# Antibody Fv design against a DUF2188 domain-containing protein

A lone tryptophan, just after a run of three glycines, marks this site on a DUF2188 domain-containing protein. All structures are predicted, and changes in binding come from a model's rating of each interface rather than from measurement.

Target: MRKKNQHVTPALGGGWQVKGAGNAKATKVTKTQAEAINIAKSIAKNQKSELFIHNEGGRIRERNSYGNDSYPPKG

Starting Fv: VH: EVQLVESGGGLVQPGGSLRLSCATSGFTFSSYLFSWVRQPPGKALEWLGFIQSNPPYPTTEYSASVKGRFSISRDNSQSILYLQMNTLRAEDSATYYCARVDPSRGSFDYWGQGTSVTVSS VL: DIVMTQSPSSLAVSAGEKVTMSCKSSQSLLASDGKDYALAWYQQKPGQSPKLLIYWASDRHSGVPDRFTGSGSGTDFTLTINGVQAEDLAVYYCKQYYSIVTFGGGTKLELK

Co-folded model of the target and the binder:
């Protein structure tokens, strides 16, 4: 019911983290980006939300939608 | 070669302000996060905060000891990291280091040589 | 915050000896992969800035000699120097990066 877009970002002191949009704290912290992506993908698919993957500098490099159709629905 | 060089340290009175710079070279600045760490003479390392460019959330985070008094910024076009220190106290006297964060290695992999700050009347 | 406790605060050994030092965290540093720990070790020689030795508890940073070994799990971590050399005189700090960043108080290594 509550949708929260997921972000895979660099973590504060190293590693990677999974954060829901608007959250101050990470949901998960991982050694590799690939592990963080796998976790975040599962959450986004379950919530039918979007996944944003950030590069090592913190900029968004990839967006994957797990919501409806080619006309973006209201969330 | 990766280099970080701090500057701007010096003697300042309590309540005063000081801006430190960390000039970087030898890597793509925008690909990295940075942290500031200080070390009072003869004492342990203390993390102060870090900065990243990470929408949708704040690009900075601070330790409780400096939050509200210190701010970290970066100039990606010049590859320079800054630490603005306001309302300085005697206990802020330390060597201040900038450090590069490498998420792939999970740590602070390169440090500058440090710049000394003395807060005294 | 996660408190990092290092022991001993200092030690003196003869060149060639094996040295161990302890770092304990107030909570588990286990990452979400269930196998890696968000812990690093730094070496700071007199008058120098810190240098990274070990990250993810046991991974050696590029150029760090094989005599440096990190180990441990959960809340208990160890840095081992197998065959201490004169250039190893330093203060050694552990750092957690599971939740924000905190450093231990350091362990000072001296040669007899």
């Amino acid at each position: 019911m509550r949708k929260k877009n997921q972000h895979v970002t660099p973590a504060l002191g190293g590693g990677w983290q999974v954060k829901g949009a608007g959250n101050a704290k990470a949901t998960k912290v991982t050694k590799t980006q690939a592990e963080a992506i796998n976790i975040a993908k599962s959450i986004a698919k379950n919530q039918k939300s979007e996944l944003f993957i950030h590069n090592e500098g913190g900029r968004i490099r990839e967006r994957n939608s797990y919501g409806n159709d080619s006309y973006p629905p209201k969330g | 070669e990766v280099q970080l060089v701090e500057s701007g340290g010096g003697l300042v009175q309590p309540g005063g302000s000081l801006r430190l710079s960390c000039a970087t070279s030898g890597f793509t600045f925008s690909s990295y996060l940075f942290s500031w760490v200080r070390q009072p003479p003869g004492k342990a390392l203390e993390w102060l905060g870090f900065i990243q460019s990470n929408p949708p959330y704040p690009t900075t985070e601070y330790s409780a000891s400096v939050k509200g008094r210190f701010s970290i910024s970066r100039d990606n076009s010049q590859s320079i990291l800054y630490l603005q220190m306001n309302t300085l106290r005697a206990e802020d006297s330390a060597t201040y280091y900038c450090a590069r964060v490498d998420p792939s290695r999970g740590s602070f992999d390169y440090w500058g040589q440090g710049t000394s700050v003395t807060v005294s009347s | 915050d996660i408190v990092m406790t290092q022991s001993p605060s200092s030690l003196a050994v003869s060149a060639g000896e094996k040295v161990t030092m302890s770092c304990k965290s107030s909570q588990s540093l286990l990452a979400s992969d269930g196998k890696d720990y968000a812990l690093a070790w730094y070496q700071q020689k007199p008058g120098q800035s810190p240098k990274l030795l070990i990250y993810w508890a046991s991974d050696r940073h590029s150029g760090v000699p094989d005599r440096f070994t990190g180990s441990g799990s959960g809340t208990d971590f160890t840095l081992t120097i197998n065959g201490v050399q004169a250039e190893d005189l330093a203060v050694y700090y552990c750092k957690q990066y599971y939740s924000i960043v905190t450093f231990g108080g350091g362990t000072k290594l001296e040669l007899k």

Numbering is sequential along each chain. Binder residues carry VH or VL; all others are the target's. Initially, VH CDR-H3 meets Pro10, Trp16 and Glu56, while VL CDR-L1 and CDR-L2 face the stretch from Lys28 to Glu35. Each round mutates the reference, meaning the best design so far.

## Round 1

VH p.Leu33Phe with VL p.Ser32Met leaves predicted binding about unchanged. In CDR-H1, the ring keeps Pro10 and reaches Gly57 and Gly58. In CDR-L1, methionine trades serine's side-chain hydrogen bond to Val29 for nonpolar contact with Val29 and Ile39. The added contact brings no net gain, and neither mutation is kept.

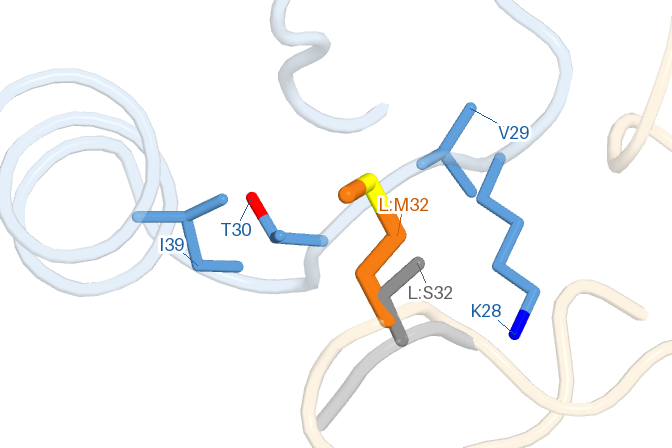
VL p.Ser32Met near Lys28, Val29 and Ile39, with the old side chain gray, the new orange and target residues blue. These views use one predicted model apiece and draw its polar contacts as dashes; a bond that most other predictions lack is treated as absent in the text.

## Round 2

With VH p.Gly106Asn, VH p.Ser107Asp and VL p.Ala31Ile, the modelled interaction gets weaker. The small original residues graze Gly13 to Gly15 from CDR-H3, and Val29 and Thr30 from CDR-L1. Larger ones may crowd these approaches, but the variant cannot be placed reliably. The reference stands.

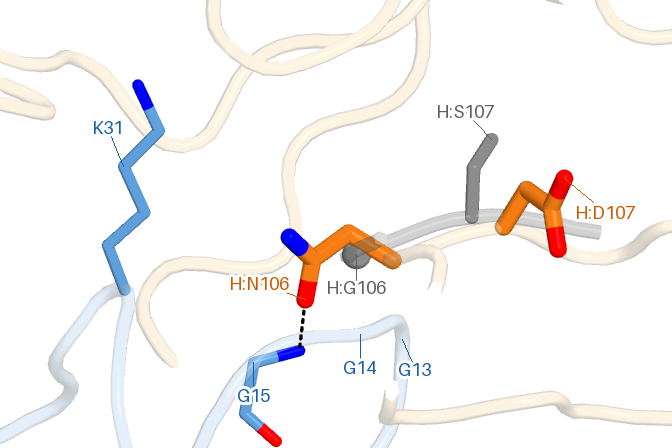
VH p.Gly106Asn and p.Ser107Asp beside Gly13, Gly14 and Gly15.

## Round 3

The pair VL p.Ser32Gly and VL p.Ile100Asp is computed to be favorable and becomes the reference. Glycine gives up Lys28 and the side-chain hydrogen bond but keeps the backbone bond to Val29. VL position 100, in CDR-L3, only brushes Leu12 either way. VH Pro103 gains packing against Gly15, and VL Trp56 against Val29, suggesting closer seating.

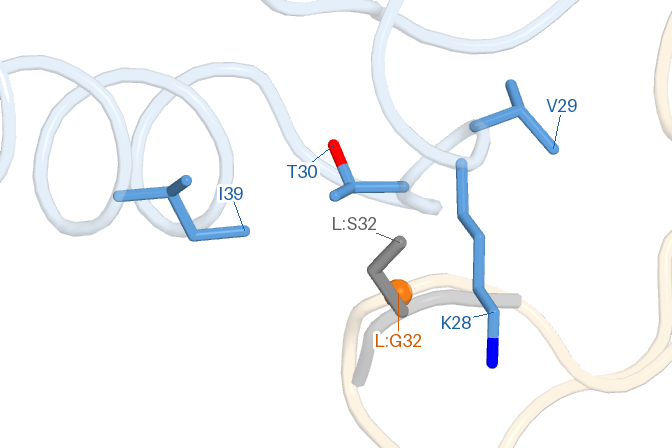
VL p.Ser32Gly beside Lys28, Val29 and Thr30.

## Round 4

After VH p.Tyr57Arg and VL p.Tyr98Trp, predicted binding is essentially unchanged. In CDR-H2, arginine loses tyrosine's faint contact with His7 and finds no lasting partner. In CDR-L3, tryptophan retains Lys28 and adds a backbone hydrogen bond to Val29, without net benefit. Neither carries forward.

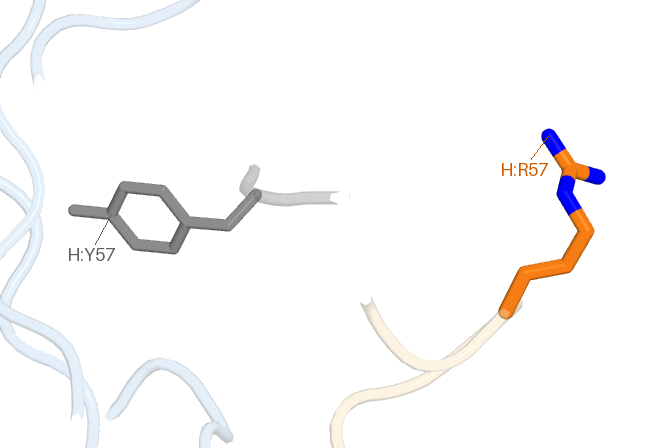
VH p.Tyr57Arg, with the old binder laid onto the new pose and no target residue close enough to draw.

## Round 5

Combining VL p.Gly32Ser and VL p.Tyr97Ala makes the modelled interaction much weaker, and both are dropped. No dependable pose emerges. Serine is accommodated in the starting design, so suspicion falls on alanine, which removes the CDR-L3 ring covering Gly13 and Gly14. Glycines have no side chains to offer, so the binder probably must supply the bulk.

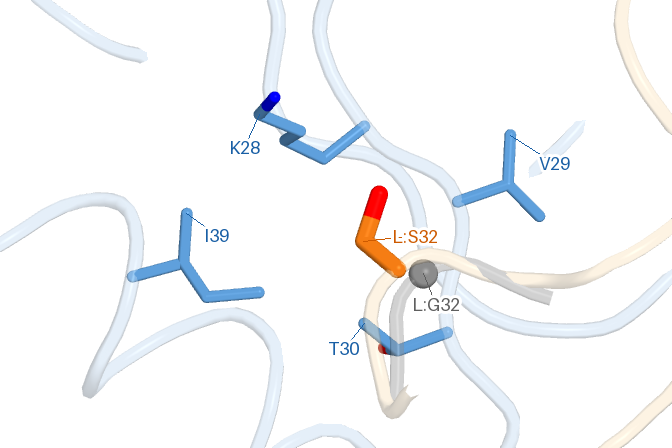
VL p.Gly32Ser near Lys28, Val29 and Thr30.

## Round 6

The variant carrying VH p.Tyr57Asn, VH p.Pro103Leu and VL p.Tyr97Leu is predicted to bind more tightly and becomes the reference. VH Asn57 has no steady partner. VH Leu103 keeps Pro10, Glu56 and the backbone bond to Gly15, while its packing shifts from Gly15 and Trp16 to Gly14. VL Leu97 still covers Gly13 and Gly14.

Hydrogen bonds to target backbone also change hands: Gly57 passes from VH Ser31 to VH Asn54, and Gly13 from VL Lys95 to VH Ser107. Flexible leucines may fit the glycine turn better, though no mutation is isolated.

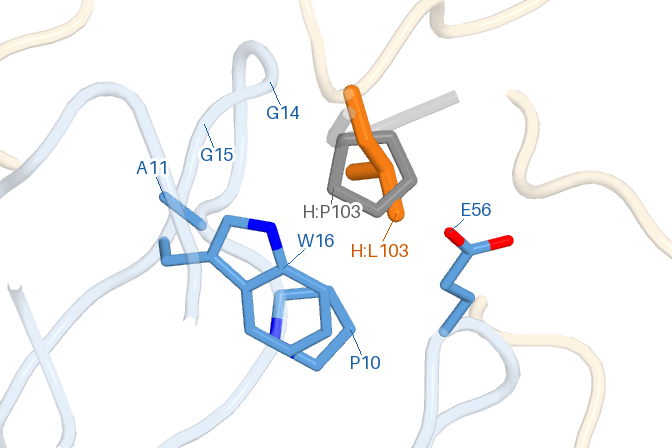
VH p.Pro103Leu among Pro10, Gly14, Gly15, Trp16 and Glu56.

## Round 7

Together, VH p.Asn54Gly, VH p.Pro56Asp and VL p.Leu97Gln are inferior by the score and are discarded. Glycine preserves the backbone bond to Gly57 but loses asparagine's contact with Gly58 and Arg59. VH position 56 stays disengaged, and glutamine reaches Gly13 but not Gly14. Thinner packing at both loops is a plausible cause.

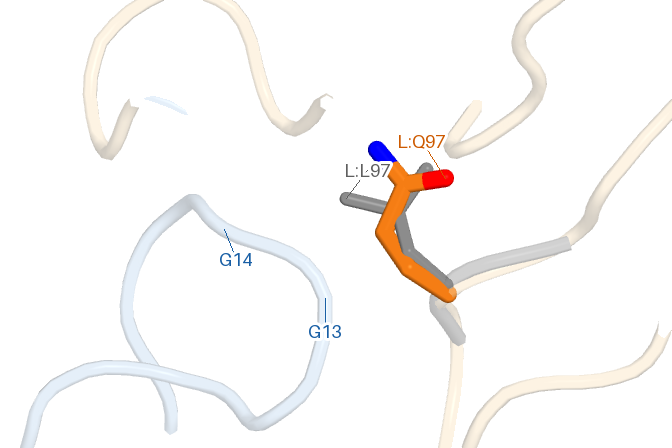
VL p.Leu97Gln beside Gly13 and Gly14.

## Round 8

With VH p.Leu33His, VH p.Ser107Asn and VL p.Asp59Gln, predicted binding is sharply reduced, so the reference stays. Histidine adds a hydrogen bond to the Glu56 backbone, and asparagine keeps the one to Gly13. Neutral glutamine, however, loses the CDR-L2 salt bridge to Lys31, and nearby VL Trp56 leaves Gly15. These losses may outweigh the new bond.

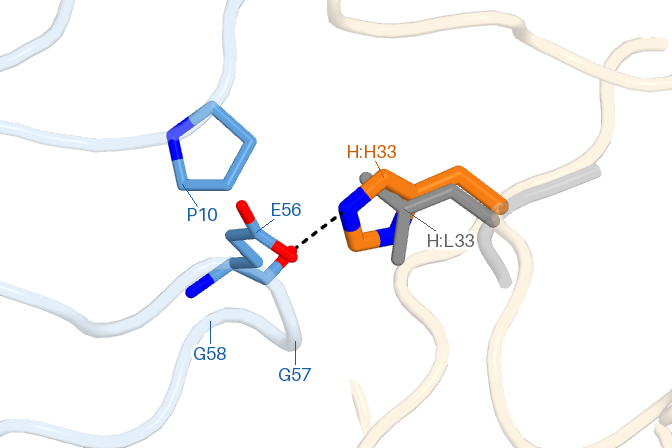
VH p.Leu33His near Pro10, Glu56 and Gly57.

## Round 9

VH p.Leu103Phe plus VL p.Gly32Thr is computed to be strongly unfavorable and is set aside. Both original residues hydrogen-bond backbone to backbone, with Gly15 and Val29 respectively. A rigid ring or a branched threonine could disturb those pairings, but the pose is too uncertain to tell.

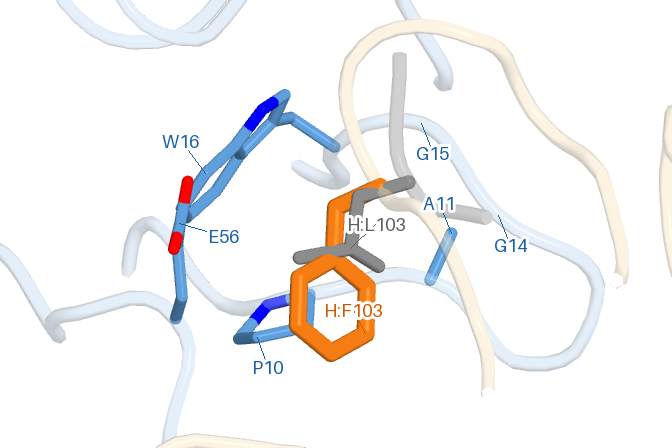
VH p.Leu103Phe near Pro10, Gly14, Gly15 and Glu56.

## Round 10

The modelled interaction gets far weaker with VL p.Asp36Arg, VL p.Leu97Tyr and VL p.Asp100Gly, and none is retained. Arginine replaces a CDR-L1 salt bridge to Lys31 with a like charge, the likeliest cause. Tyrosine, tolerated earlier, now covers Gly13 without Gly14, while VL position 100 still just skims Leu12. VL Trp56 again loses Gly15.

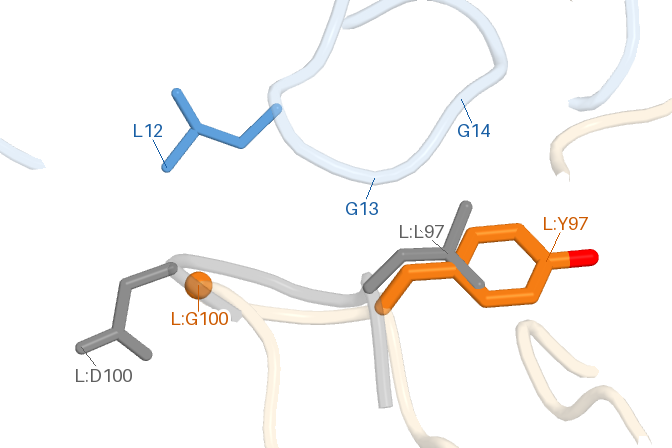
VL p.Leu97Tyr and p.Asp100Gly near Leu12, Gly13 and Gly14.

## Round 11

A design with VL p.Leu97His and VL p.Ser99Met is predicted to bind more weakly, leaving the reference in place. Methionine swaps a glancing contact with Leu12 for packing against Lys25, which also forms a salt bridge with VL Asp100. Histidine loses Gly14, and the gains at Lys25 apparently cannot compensate.

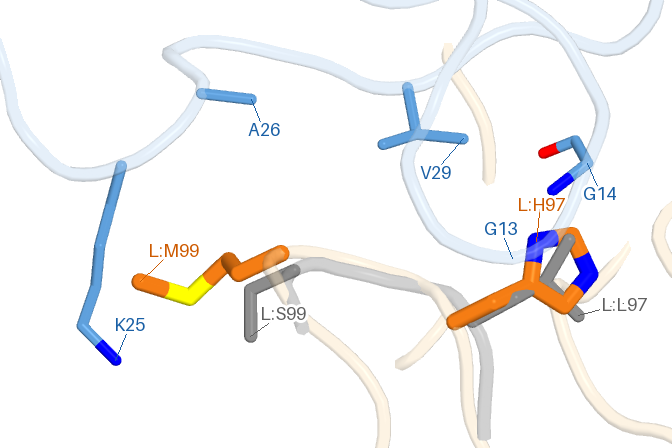
VL p.Leu97His and p.Ser99Met with Gly13, Gly14 and Lys25.

## Round 12

With VH p.Pro55Gly and VL p.His61Tyr, predicted binding is improved, and this becomes the reference. Glycine loses proline's backbone hydrogen bond to Arg59, while VH Ser53 settles against Gly57. VL position 61, in CDR-L2, has no steady contact before or after. A more flexible CDR-H2 may help, but the contacts explain little.

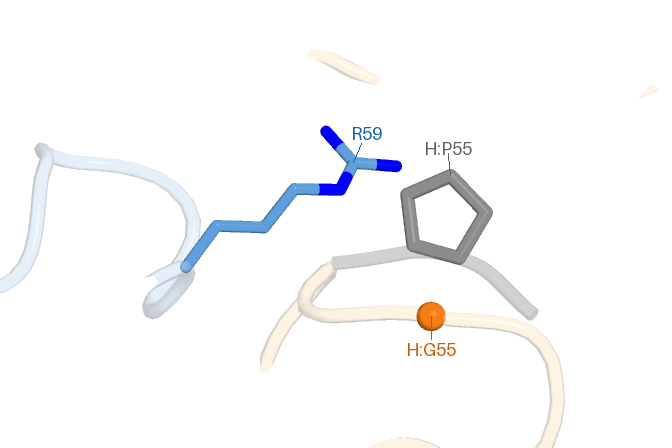
VH p.Pro55Gly beside Arg59.

## Round 13

VH p.Ser104Tyr and VL p.Trp56Glu are far inferior by the score, and neither is kept. The model finds no convincing placement. Glutamate might seem to suit Lys31, but it removes the broad ring lying against both that lysine and Gly15. Tyrosine may also crowd a spot where serine only grazes Lys31.

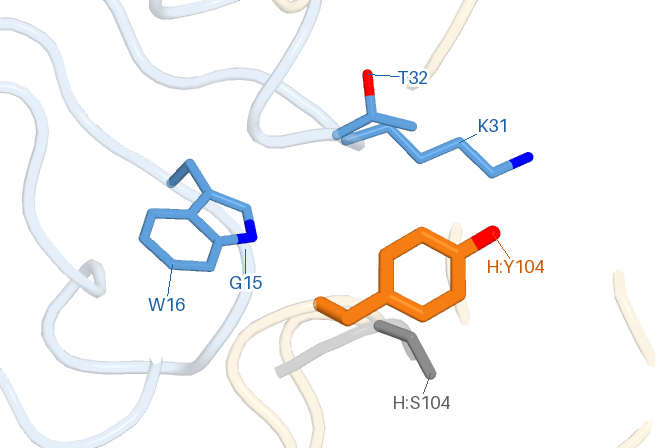
VH p.Ser104Tyr near Gly15, Trp16 and Lys31, with the variant laid onto the earlier design's pose.

## Round 14

Introducing VH p.Gln52Gly and VH p.Asp102Ser greatly reduces predicted binding, so the reference holds. Glycine loses light contacts with Thr9, Pro10 and Gly58, and VH Phe50 leaves Ala11. Serine, like aspartate, merely skirts Gly14 and Gly15. Such small changes hardly explain the drop; the original side chains may support their loops' shapes.

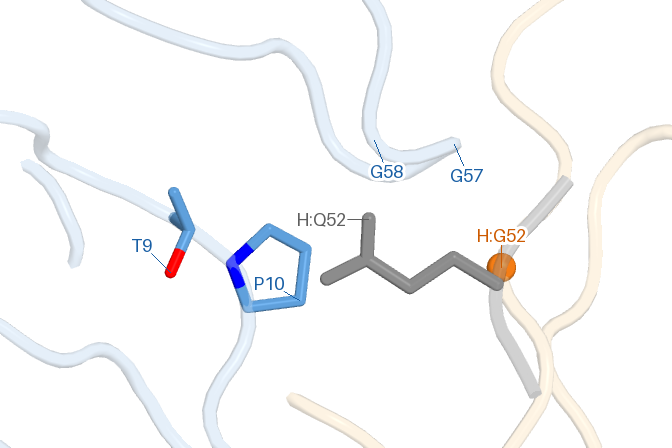
VH p.Gln52Gly near Thr9, Pro10, Gly57 and Gly58.

## Round 15

The set VH p.Ser53Asp, VH p.Ser104Gln and VL p.Leu97Lys makes the modelled interaction much weaker and is dropped. Aspartate adds a backbone hydrogen bond to Arg59, and glutamine stays marginal at Lys31. Lysine covers Gly13 and Gly14 and bonds to the Gly14 backbone, but VL Trp56 loses Gly15. Partly burying a charge may cost more than the new bonds return.

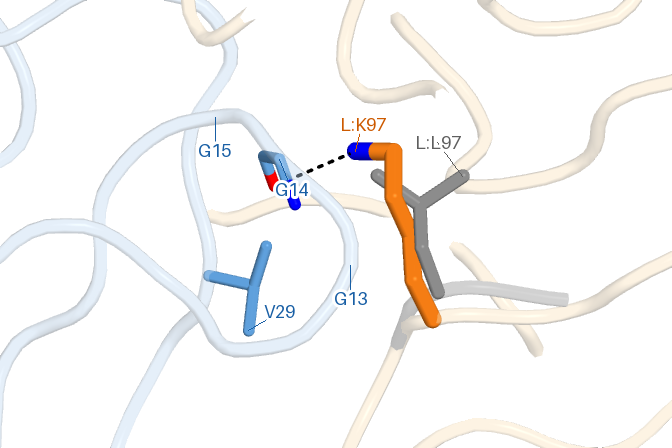
VL p.Leu97Lys beside Gly13, Gly14 and Gly15.

## Round 16

For VH p.Ser53Asn, VH p.Leu103Ile and VL p.Asp100Ser, predicted binding is about the same, and the reference is retained. Asparagine preserves the Gly57 contacts, and serine remains peripheral to Leu12. Isoleucine keeps Pro10, Glu56 and the Gly15 backbone bond, packing against Gly15 and Trp16 instead of Gly14. Either aliphatic shape seems to fit.

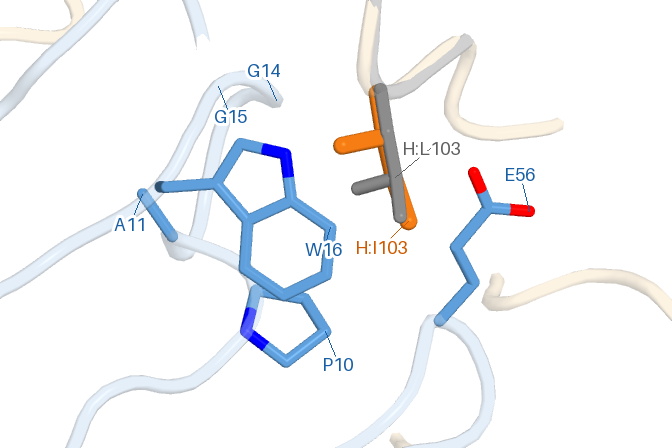
VH p.Leu103Ile among Pro10, Gly15, Trp16 and Glu56.

## The final design

The best design comes from round 12. It carries VH p.Pro55Gly, p.Tyr57Asn and p.Pro103Leu, with VL p.Ser32Gly, p.His61Tyr, p.Tyr97Leu and p.Ile100Asp. It is predicted to bind far more tightly than the start, with moderate confidence in the interface.

Final Fv: VH: EVQLVESGGGLVQPGGSLRLSCATSGFTFSSYLFSWVRQPPGKALEWLGFIQSNGPNPTTEYSASVKGRFSISRDNSQSILYLQMNTLRAEDSATYYCARVDLSRGSFDYWGQGTSVTVSS VL: DIVMTQSPSSLAVSAGEKVTMSCKSSQSLLAGDGKDYALAWYQQKPGQSPKLLIYWASDRYSGVPDRFTGSGSGTDFTLTINGVQAEDLAVYYCKQLYSDVTFGGGTKLELK

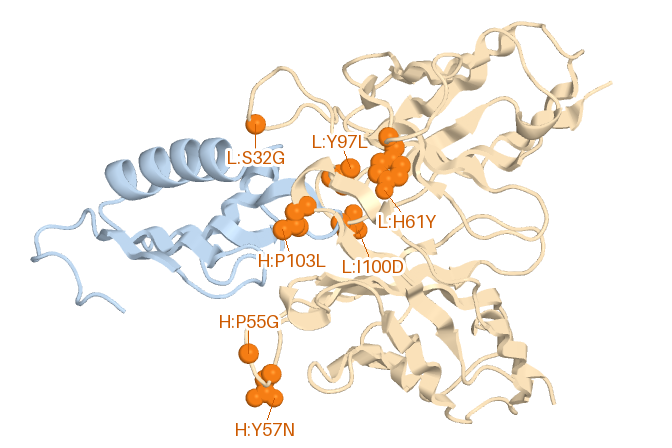
The final complex, with the target pale blue, the binder pale orange and side chains that differ from the start as orange spheres.

## What the target wants

The predictions favor nonpolar cover from Pro10 to Gly15: leucine or isoleucine at VH 103, leucine at VL 97 and tryptophan at VL 56. VH Trp47, VH Phe50 and VL Val101 surround Leu12. Backbone hydrogen bonds secure this arrangement, from VL Gly32 to Val29, VH Leu103 to Gly15, VH Ser107 to Gly13, and VH Ser53 and VH Asn54 to Gly57. Lys31 appears to want acidic partners at VL 36 and VL 59.

The predictions disfavor designs that neutralize or reverse those charges, pull VL Trp56 off Gly15, or put alanine, glutamine, histidine or lysine at VL 97. Enlarging VH 104, 106 or 107, or placing phenylalanine at VH 103, also accompanies losses. Since every round combines mutations, these preferences are inferences, but extra hydrogen bonds or salt bridges repeatedly fail to rescue designs that lose packing on the glycine turn.